Student: The target is an anti-sigma factor antagonist from Actinomycetota, possibly a single domain of it.

Target sequence: MTGPTNDDSVTVDLDGDVIVVHGDIDMAGGPVLEAAMLQQEEQDPDGDRPLVIDLGDVSFIDSSGLRSLLGAGRRARARGSEVVLRRVGSEVARLLDITGTTSQFVIESHRG

Starting nanobody: EVQLVESGGGLVQAGGSLRLSCVASGITFGDDLMAWYRQPPGNERDWVATILDEEEYEADSVKGRFTVSRDNAKNTLYLQMNSLEPEDTATYYCWDVDHKIWGQGTLVTVSS

A model of the two together, with the target as the first chain:
């Protein structure tokens, strides 16, 4: 996947309303995802639909990336909505588990 | 030398309260993603609570009884534990998720 990012570590596409992430959600990639989430949130200020993020092409996330996701979760709940994570891989699942933050999201497990 | 040092543990009667402190030295943890874990005797570490900025996330077993806070001026993370139960007996650890550093632990014993 070729994207306009300078560090080539992450790209974000839209499949309808779904944010599809490719690459690593780290210090470089987190802001890219954050911008995409904020843009989608702006188009649904009343929280009529969940914010859906497809992580099937994400093999790594660190605490920087988790900050972005948790921020989105907080904003969604403030609007009476939720964040849905699709195709969560083992590394993302592990970080959510060890920080105890899995319950902040709706997890759609589509392994494999 | 970078260290996290927990304190405030001790022996307390069921129904009692304790406040644990975790003081960082060698770093300023600022807005780091921080967590509390506990290790009951003879068992693995279990997640207790996570704090990001002013938002806290708590395990169901402690929800409504424990509160996490931080005082950046003192470079200190707190865990306020109320309505303690014998099942809360454990060594409590703070963890700086961003710097990947654990404290040495402080023992809490809750007696009937």
């Amino acid at each position: 996947m070729t994207g306009p990012t300078n560090d080539d570590s992450v790209t974000v596409d839209l499949d309808g309303d779904v944010i599809v992430v490719h690459g690593d959600i780290d210090m470089a990639g987190g802001p890219v995802l954050e911008a995409a989430m904020l843009q989608q949130e702006e188009q649904d200020p009343d929280g009529d639909r969940p914010l859906v993020i497809d992580l099937g092409d994400v093999s790594f996330i660190d605490s920087s990336g988790l900050r972005s996701l948790l921020g989105a979760g907080r904003r969604a709940r403030a609007r009476g909505s939720e964040v849905v994570l699709r195709r969560v891989g083992s590394e993302v699942a592990r970080l959510l588990d060890i920080t105890g933050t899995t319950s902040q999201f709706v997890i759609e497990s589509h392994r494999g | 030398e970078v260290q996290l040092v927990e304190s405030g543990g001790g022996l307390v009667q069921a129904g009692g309260s304790l406040r644990l402190s975790c003081v960082a030295s060698g770093i300023t943890f600022g807005d780091d993603l921080m967590a509390w874990y506990r290790q009951p005797p003879g068992n693995e570490r279990d997640w207790v609570a996570t704090i990001l900025d002013e938002e806290e996330y708590e395990a169901d077993s402690v929800k409504g009884r424990f509160t996490v806070s931080r005082d950046n001026a003192k470079n200190t993370l707190y865990l306020q534990m109320n309505s303690l139960e014998p099942e809360d007996t454990a060594t409590y650890y703070c963890w700086d998720v961003d710097h990947k550093i654990w404290g040495q632990g402080t023992l809490v014993t809750v007696s009937s």

All structures and binding effects here are computed predictions, not measurements.

Student: Numbering straight along each chain, how would you categorise the binder mutation Asp98Leu: affinity-enhancing, affinity-reducing or affinity-neutral?

Tutor: Affinity-reducing, by prediction. In CDR3, Asp98 hydrogen-bonds to the target's Ser63 and forms a salt bridge with its Arg67. Leucine can do neither, which probably explains the decline, and neighbouring Val97 also loses touch with the target's Thr99. The starting design remains the parent sequence.

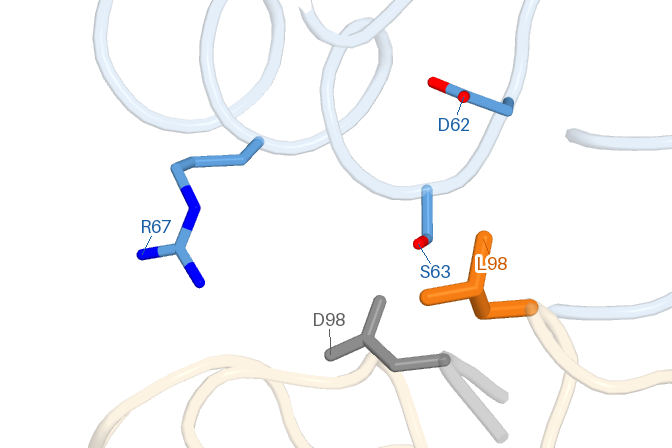
Asp98Leu near Asp62, Ser63 and Arg67, with the old side chain gray, the new one orange and target residues blue. Each close-up shows one of several predicted models, with close polar atoms joined by dashes; the description keeps to bonds found in a majority of the models.

Student: Is binding gained or reduced with Tyr57Trp?

Tutor: Neither; predicted binding is about unchanged. This CDR2 position keeps its contact with the target's Leu70 and trades Gln104 for Thr101. Either aromatic ring seems to serve, and tyrosine stays.

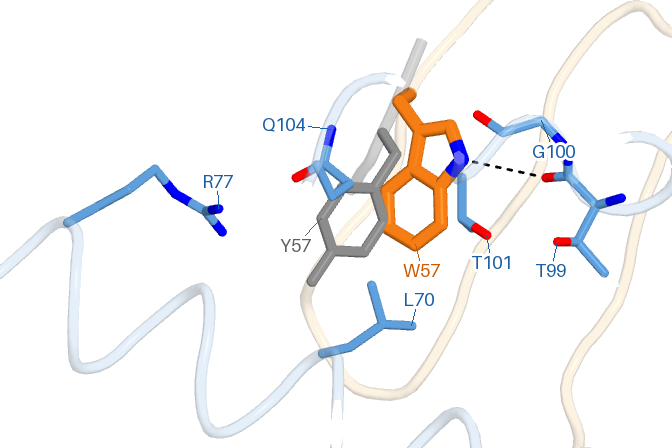
Tyr57Trp beside the target's Leu70, Thr101 and Gln104.

Student: What would you expect from Asp32Gln?

Tutor: Expect roughly unchanged binding. Asp32, in CDR1, only grazes the target's Arg67, and glutamine finds no lasting partner, although the binder's Asp53 now rests against that arginine. Little seems to depend on this side chain, and the mutation is dropped.

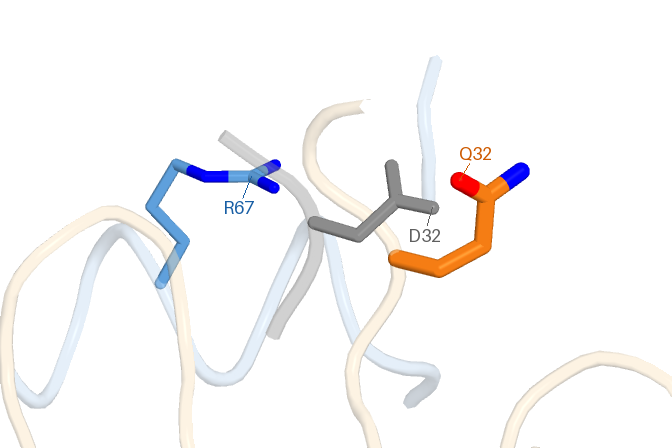
Asp32Gln with the target's Arg67.

Student: Could you help me understand how Thr50Ile affects recognition?

Tutor: Predicted recognition suffers badly. Thr50, in CDR2, hydrogen-bonds to the backbone of the target's Thr99. Isoleucine is bulkier and has no hydroxyl, so it may leave that backbone group covered but unpaired. That is an inference, as the variant cannot be placed reliably on the target. Threonine stays.

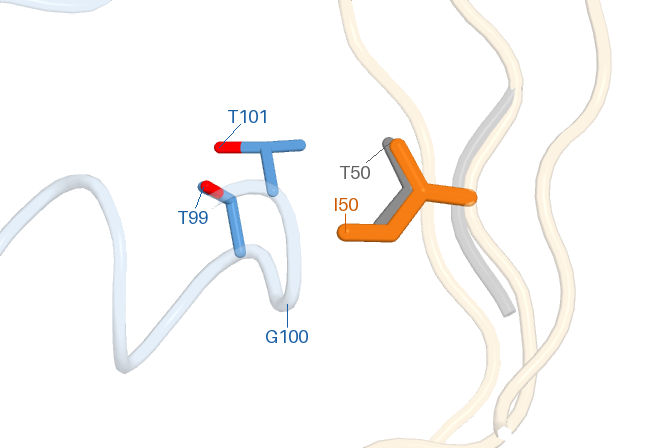
Thr50Ile laid onto the earlier design's pose, near the target's Thr99, Gly100 and Thr101.

Student: Should I expect Asp31Asn, Leu33Tyr, Leu52Phe and Val97Lys together to boost binding?

Tutor: No, expect a steep decline. In the parent sequence, Asp31 has a backbone hydrogen bond with the target's Arg67, Leu33 meets Leu66, Leu52 meets Arg67 and Leu70, and Val97 meets Thr99. The variant has no dependable pose. Larger rings and a charge in place of valine might all fit poorly, but none can be singled out, and all are discarded.

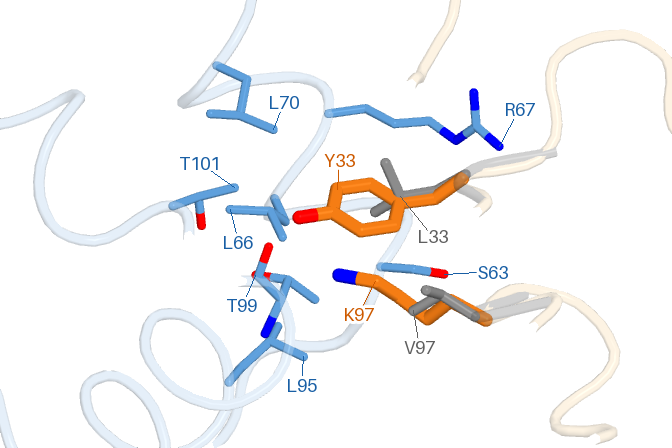
Leu33Tyr and Val97Lys laid onto the earlier design's pose, near the target's Leu66, Leu95 and Thr99.

Student: Does Leu52Tyr disrupt association with the target?

Tutor: Yes, modelled association weakens. In this CDR2 position, tyrosine lies against the target's Arg67 and Leu70 just as leucine does, so the contacts don't explain the loss. Leucine stays.

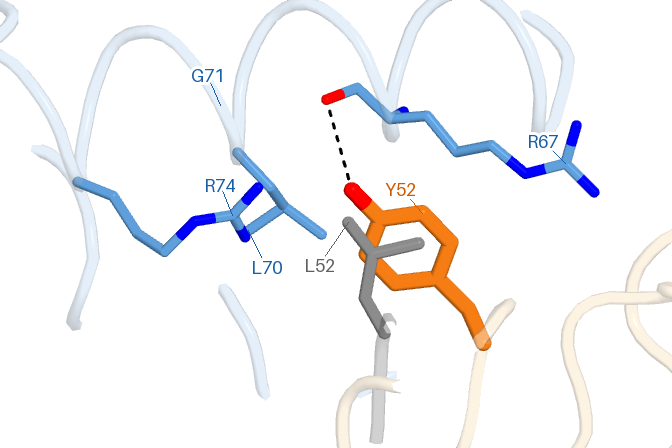
Leu52Tyr beside the target's Arg67, Leu70 and Arg74.

Student: How would you categorise the next step, Val97Leu?

Tutor: Affinity-enhancing, in the prediction. From CDR3, valine touches only the target's Thr99, while leucine also reaches Asp62 and Leu95. The binder's Leu33 gains a backbone hydrogen bond with Ser63, its Asp53 settles against Arg67, and its Trp95 against Thr99. The longer hydrophobic side chain appears to fill the space better. This becomes the parent sequence.

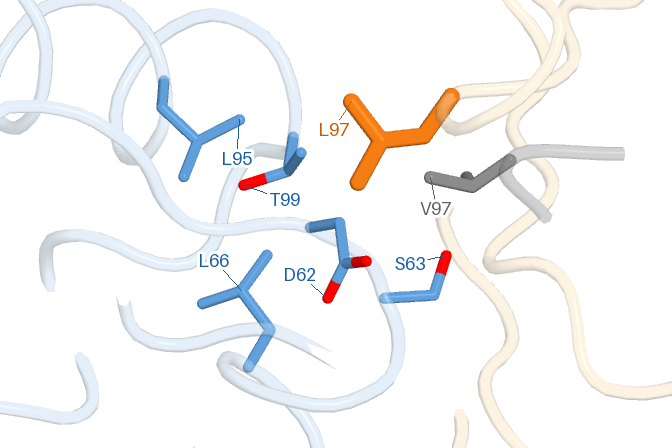
Val97Leu among the target's Asp62, Leu95 and Thr99.

Student: Is binding gained or reduced with Asp31Tyr, Leu33Ser, Asp53Phe and Leu97Asp?

Tutor: Predicted binding is sharply reduced, and no trustworthy pose emerges. Asp31 and Asp53 both engage the target's Arg67, the latter through a salt bridge, while Leu33 and Leu97 cover its Thr99. The set removes those acids and leucines and puts a negative charge near the target's Asp62. Any of these could hurt, and none is kept.

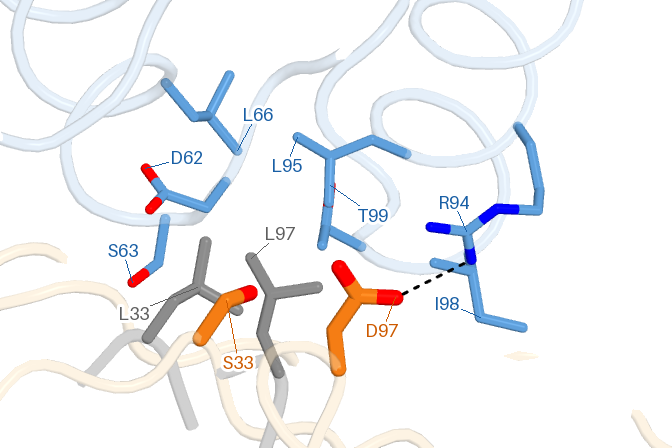
Leu97Asp and Leu33Ser near the target's Asp62, Leu66, Leu95 and Thr99.

Student: What would you expect from Leu52Trp?

Tutor: Expect weaker binding. Leucine now touches only the target's Arg67, whereas tryptophan also spreads over Leu70, Gly71 and Arg74. The binder's Asp53 and Glu55 gain salt bridges to Arg74 and Arg77 respectively, but Asp53 stops resting on Arg67, and Leu33 exchanges its Ser63 hydrogen bond and Thr99 contact for Leu66. That rearrangement may cost more than the ring adds here, so the parent sequence stands.

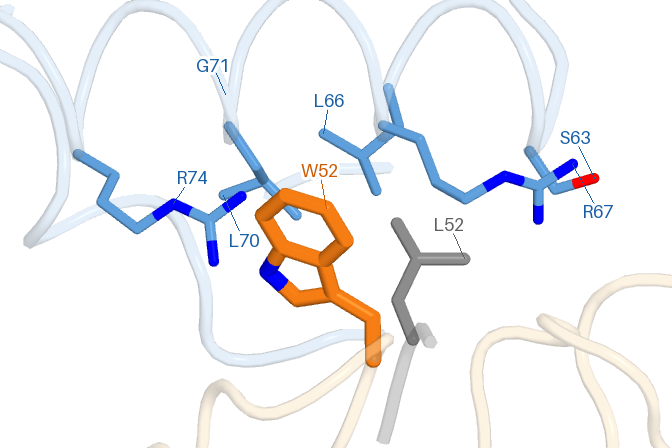
Leu52Trp along the target's Arg67, Leu70, Gly71 and Arg74.

Student: How does Leu33Val affect recognition?

Tutor: Predicted recognition suffers. This CDR1 residue keeps its backbone hydrogen bond with the target's Ser63, but the shorter side chain sits against Ser63 and Leu66 instead of Thr99. The binder's Trp95 also leaves Thr99, and closer contact from Thr50 apparently fails to compensate. Leucine stays.

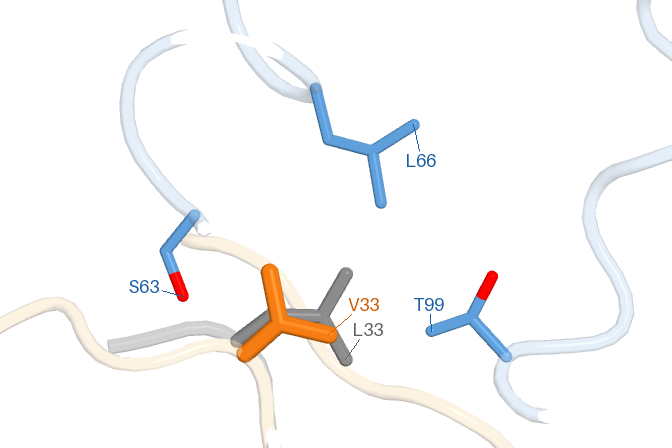
Leu33Val with the target's Ser63, Leu66 and Thr99.

Student: Should I expect Leu33Ile to boost binding?

Tutor: No, expect a large decline. Like valine, isoleucine shifts to the target's Ser63 and Leu66, and it loses the backbone hydrogen bond too. The binder's Trp95 leaves Thr99, Asp53 stops resting on Arg67, and Glu55 loses its salt bridge to Arg74, despite added contacts from Thr50 and Leu97. Branching close to the backbone may fit poorly among these particular neighbours. The mutation is set aside.

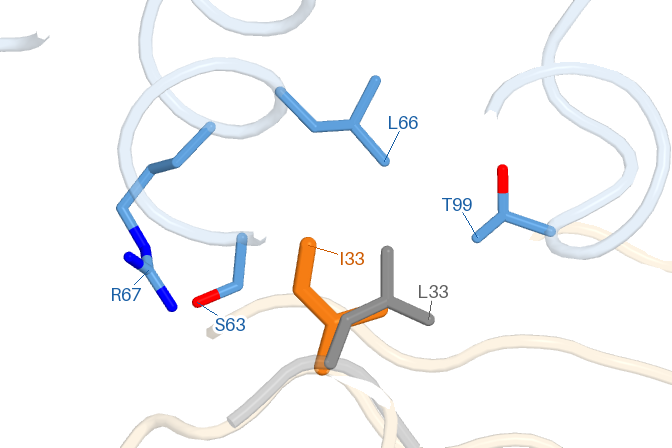
Leu33Ile near the target's Ser63, Leu66, Arg67 and Thr99.

Student: Does Glu55Ile disrupt association?

Tutor: No, modelled association is about the same. Glu55, in CDR2, lies against the target's Arg74 and forms a salt bridge with it. Isoleucine keeps only the packing, which suggests that the charge pair is dispensable here. With no clear gain, glutamate stays.

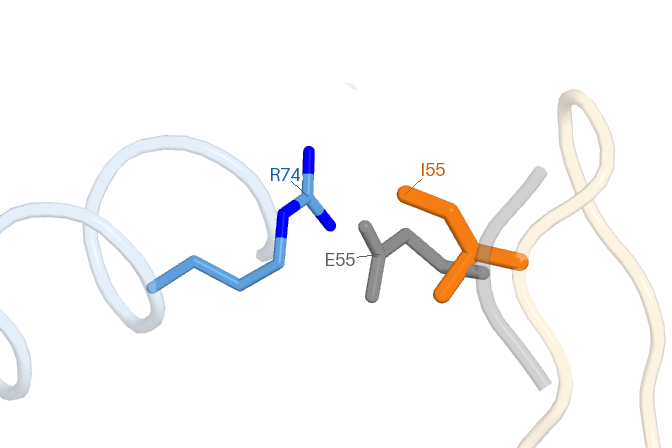
Glu55Ile beside the target's Arg74.

Student: How would you categorise Asp32Lys, Thr50Asn, Glu55Arg and Tyr57Glu together?

Tutor: Strongly affinity-reducing, by prediction. Lys32 remains marginal, and Asn50 merely brushes the target's Thr99, losing the hydrogen bond. Arg55 puts a positive charge beside Arg74 where there was a salt bridge. Glu57 hydrogen-bonds to Gln104 but gives up the ring's contact with Leu70, while the binder's Lys100 picks up Phe60. Repulsion and the lost bond are plausible causes, though neither is isolated. The set is dropped.

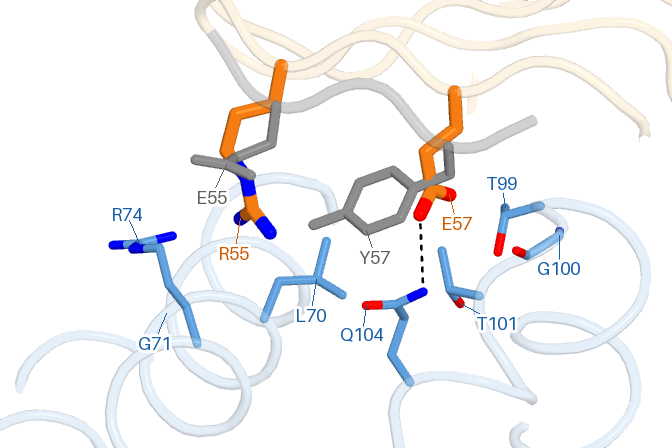
Tyr57Glu and Glu55Arg near the target's Leu70, Arg74 and Gln104.

Student: Is binding gained or reduced with Leu33Ile, Leu52Trp, Tyr57Val and His99Asn?

Tutor: Gained, in the prediction, and this becomes the parent sequence. Ile33 trades the target's Ser63 and Thr99 for Leu66 and Arg67. Trp52 moves from Arg67 to Leu70, Thr101 and Gln104, roughly where Tyr57 lay, while Val57 makes only glancing contact. Position 99, in CDR3, stays clear of the target. The binder's Asp98 takes over the Arg67 salt bridge from Asp53 and no longer crowds the target's negative Asp62. Glu55 pairs with Arg77, and Leu97 meets Ser63.

Leu33Ile and Leu52Trp each lower predicted binding alone, so context matters. Perhaps the small valine makes room for tryptophan, but no single mutation can take the credit.

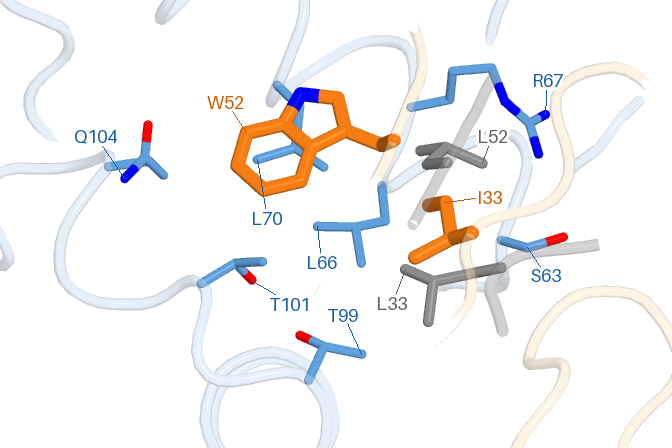
Leu33Ile and Leu52Trp with the target's Leu66, Arg67, Leu70, Thr101 and Gln104.

Student: What would you expect from Lys100Asp in the binder?

Tutor: Expect stronger binding. Neither side chain at this CDR3 position holds a lasting contact, so contacts don't explain the gain. A more negative binder might suit the target's arginine-rich face at long range. The mutation joins the parent sequence.

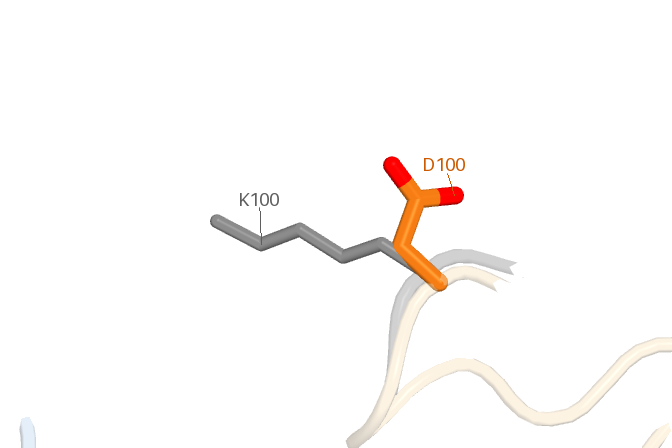
Lys100Asp, with no target residue close enough to draw.

Student: How does Leu97Trp affect recognition?

Tutor: Predicted recognition suffers severely. Leucine sits against the target's Ser63 and Leu95. Tryptophan touches Asp62, Ser63, Leu66 and Thr99 but loses Leu95. Meanwhile, the binder's Trp47 loses its hydrogen bond to the Thr99 backbone, and Trp52 leaves Thr101. The ring probably overfills the site and displaces other contacts, so leucine stays.

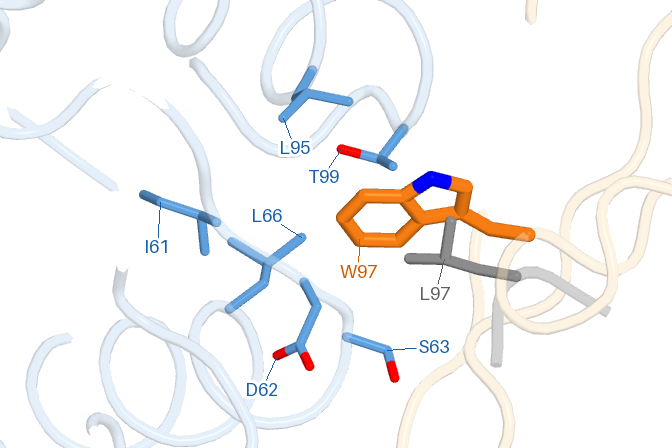
Leu97Trp among the target's Asp62, Ser63, Leu66, Leu95 and Thr99.

Student: Should I expect Asp98Glu to boost binding?

Tutor: No, expect a decline. Glutamate preserves the hydrogen bond to the target's Ser63 and the salt bridge to Arg67, but loses the close packing against Ser63. Length seems to matter as well as charge, and aspartate stays.

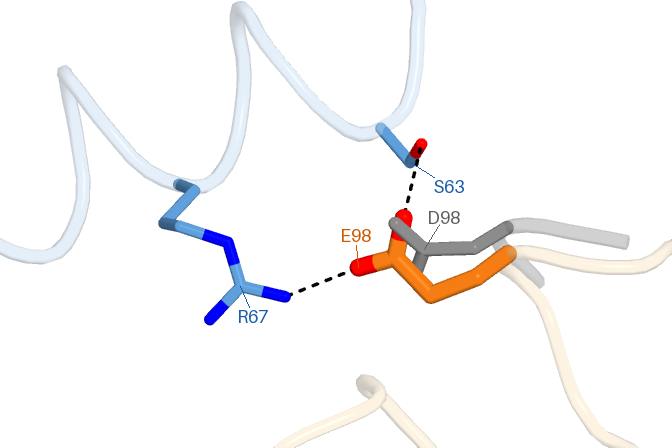
Asp98Glu with the target's Ser63 and Arg67.

Student: Which design is best overall?

Tutor: The one carrying Leu33Ile, Leu52Trp, Tyr57Val, Val97Leu, His99Asn and Lys100Asp. It is predicted to bind far better than the start, with a confidently modelled interface.

Final sequence: EVQLVESGGGLVQAGGSLRLSCVASGITFGDDIMAWYRQPPGNERDWVATIWDEEEVEADSVKGRFTVSRDNAKNTLYLQMNSLEPEDTATYYCWDLDNDIWGQGTLVTVSS

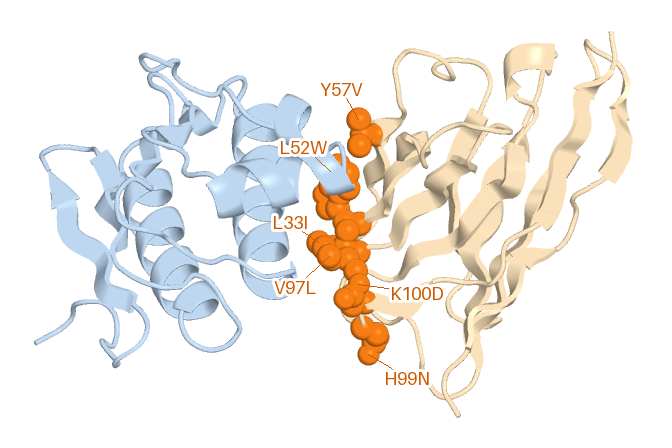
The whole final complex, with the target pale blue, the binder pale orange and side chains that differ from the start as orange spheres.

Student: So what does this target want from a binder?

Tutor: The predictions favor hydrogen bonds to its backbone at Ile98 and Thr99, supplied by the binder's framework Tyr37 and Trp47 and by Thr50, with Trp95 packed alongside. They favor acids at its Arg67, namely Asp31 and especially the short Asp98, which also engages Ser63. Its helical hydrophobic patch suits a medium-sized leucine at binder position 97, against Leu95, and Ile33 and Trp52 against Leu66 and Leu70, though those two succeed only in the combination that includes Val57 and Asn99.

Binder position 55 accepts glutamate or isoleucine, position 32 tolerates glutamine, and position 100 prefers aspartate to lysine. The predictions argue against losing the Thr50 hydroxyl, lengthening or neutralising Asp98, putting tryptophan at 97, changing 33 or 52 in isolation and, less certainly, bringing positive charge up to the target's arginines.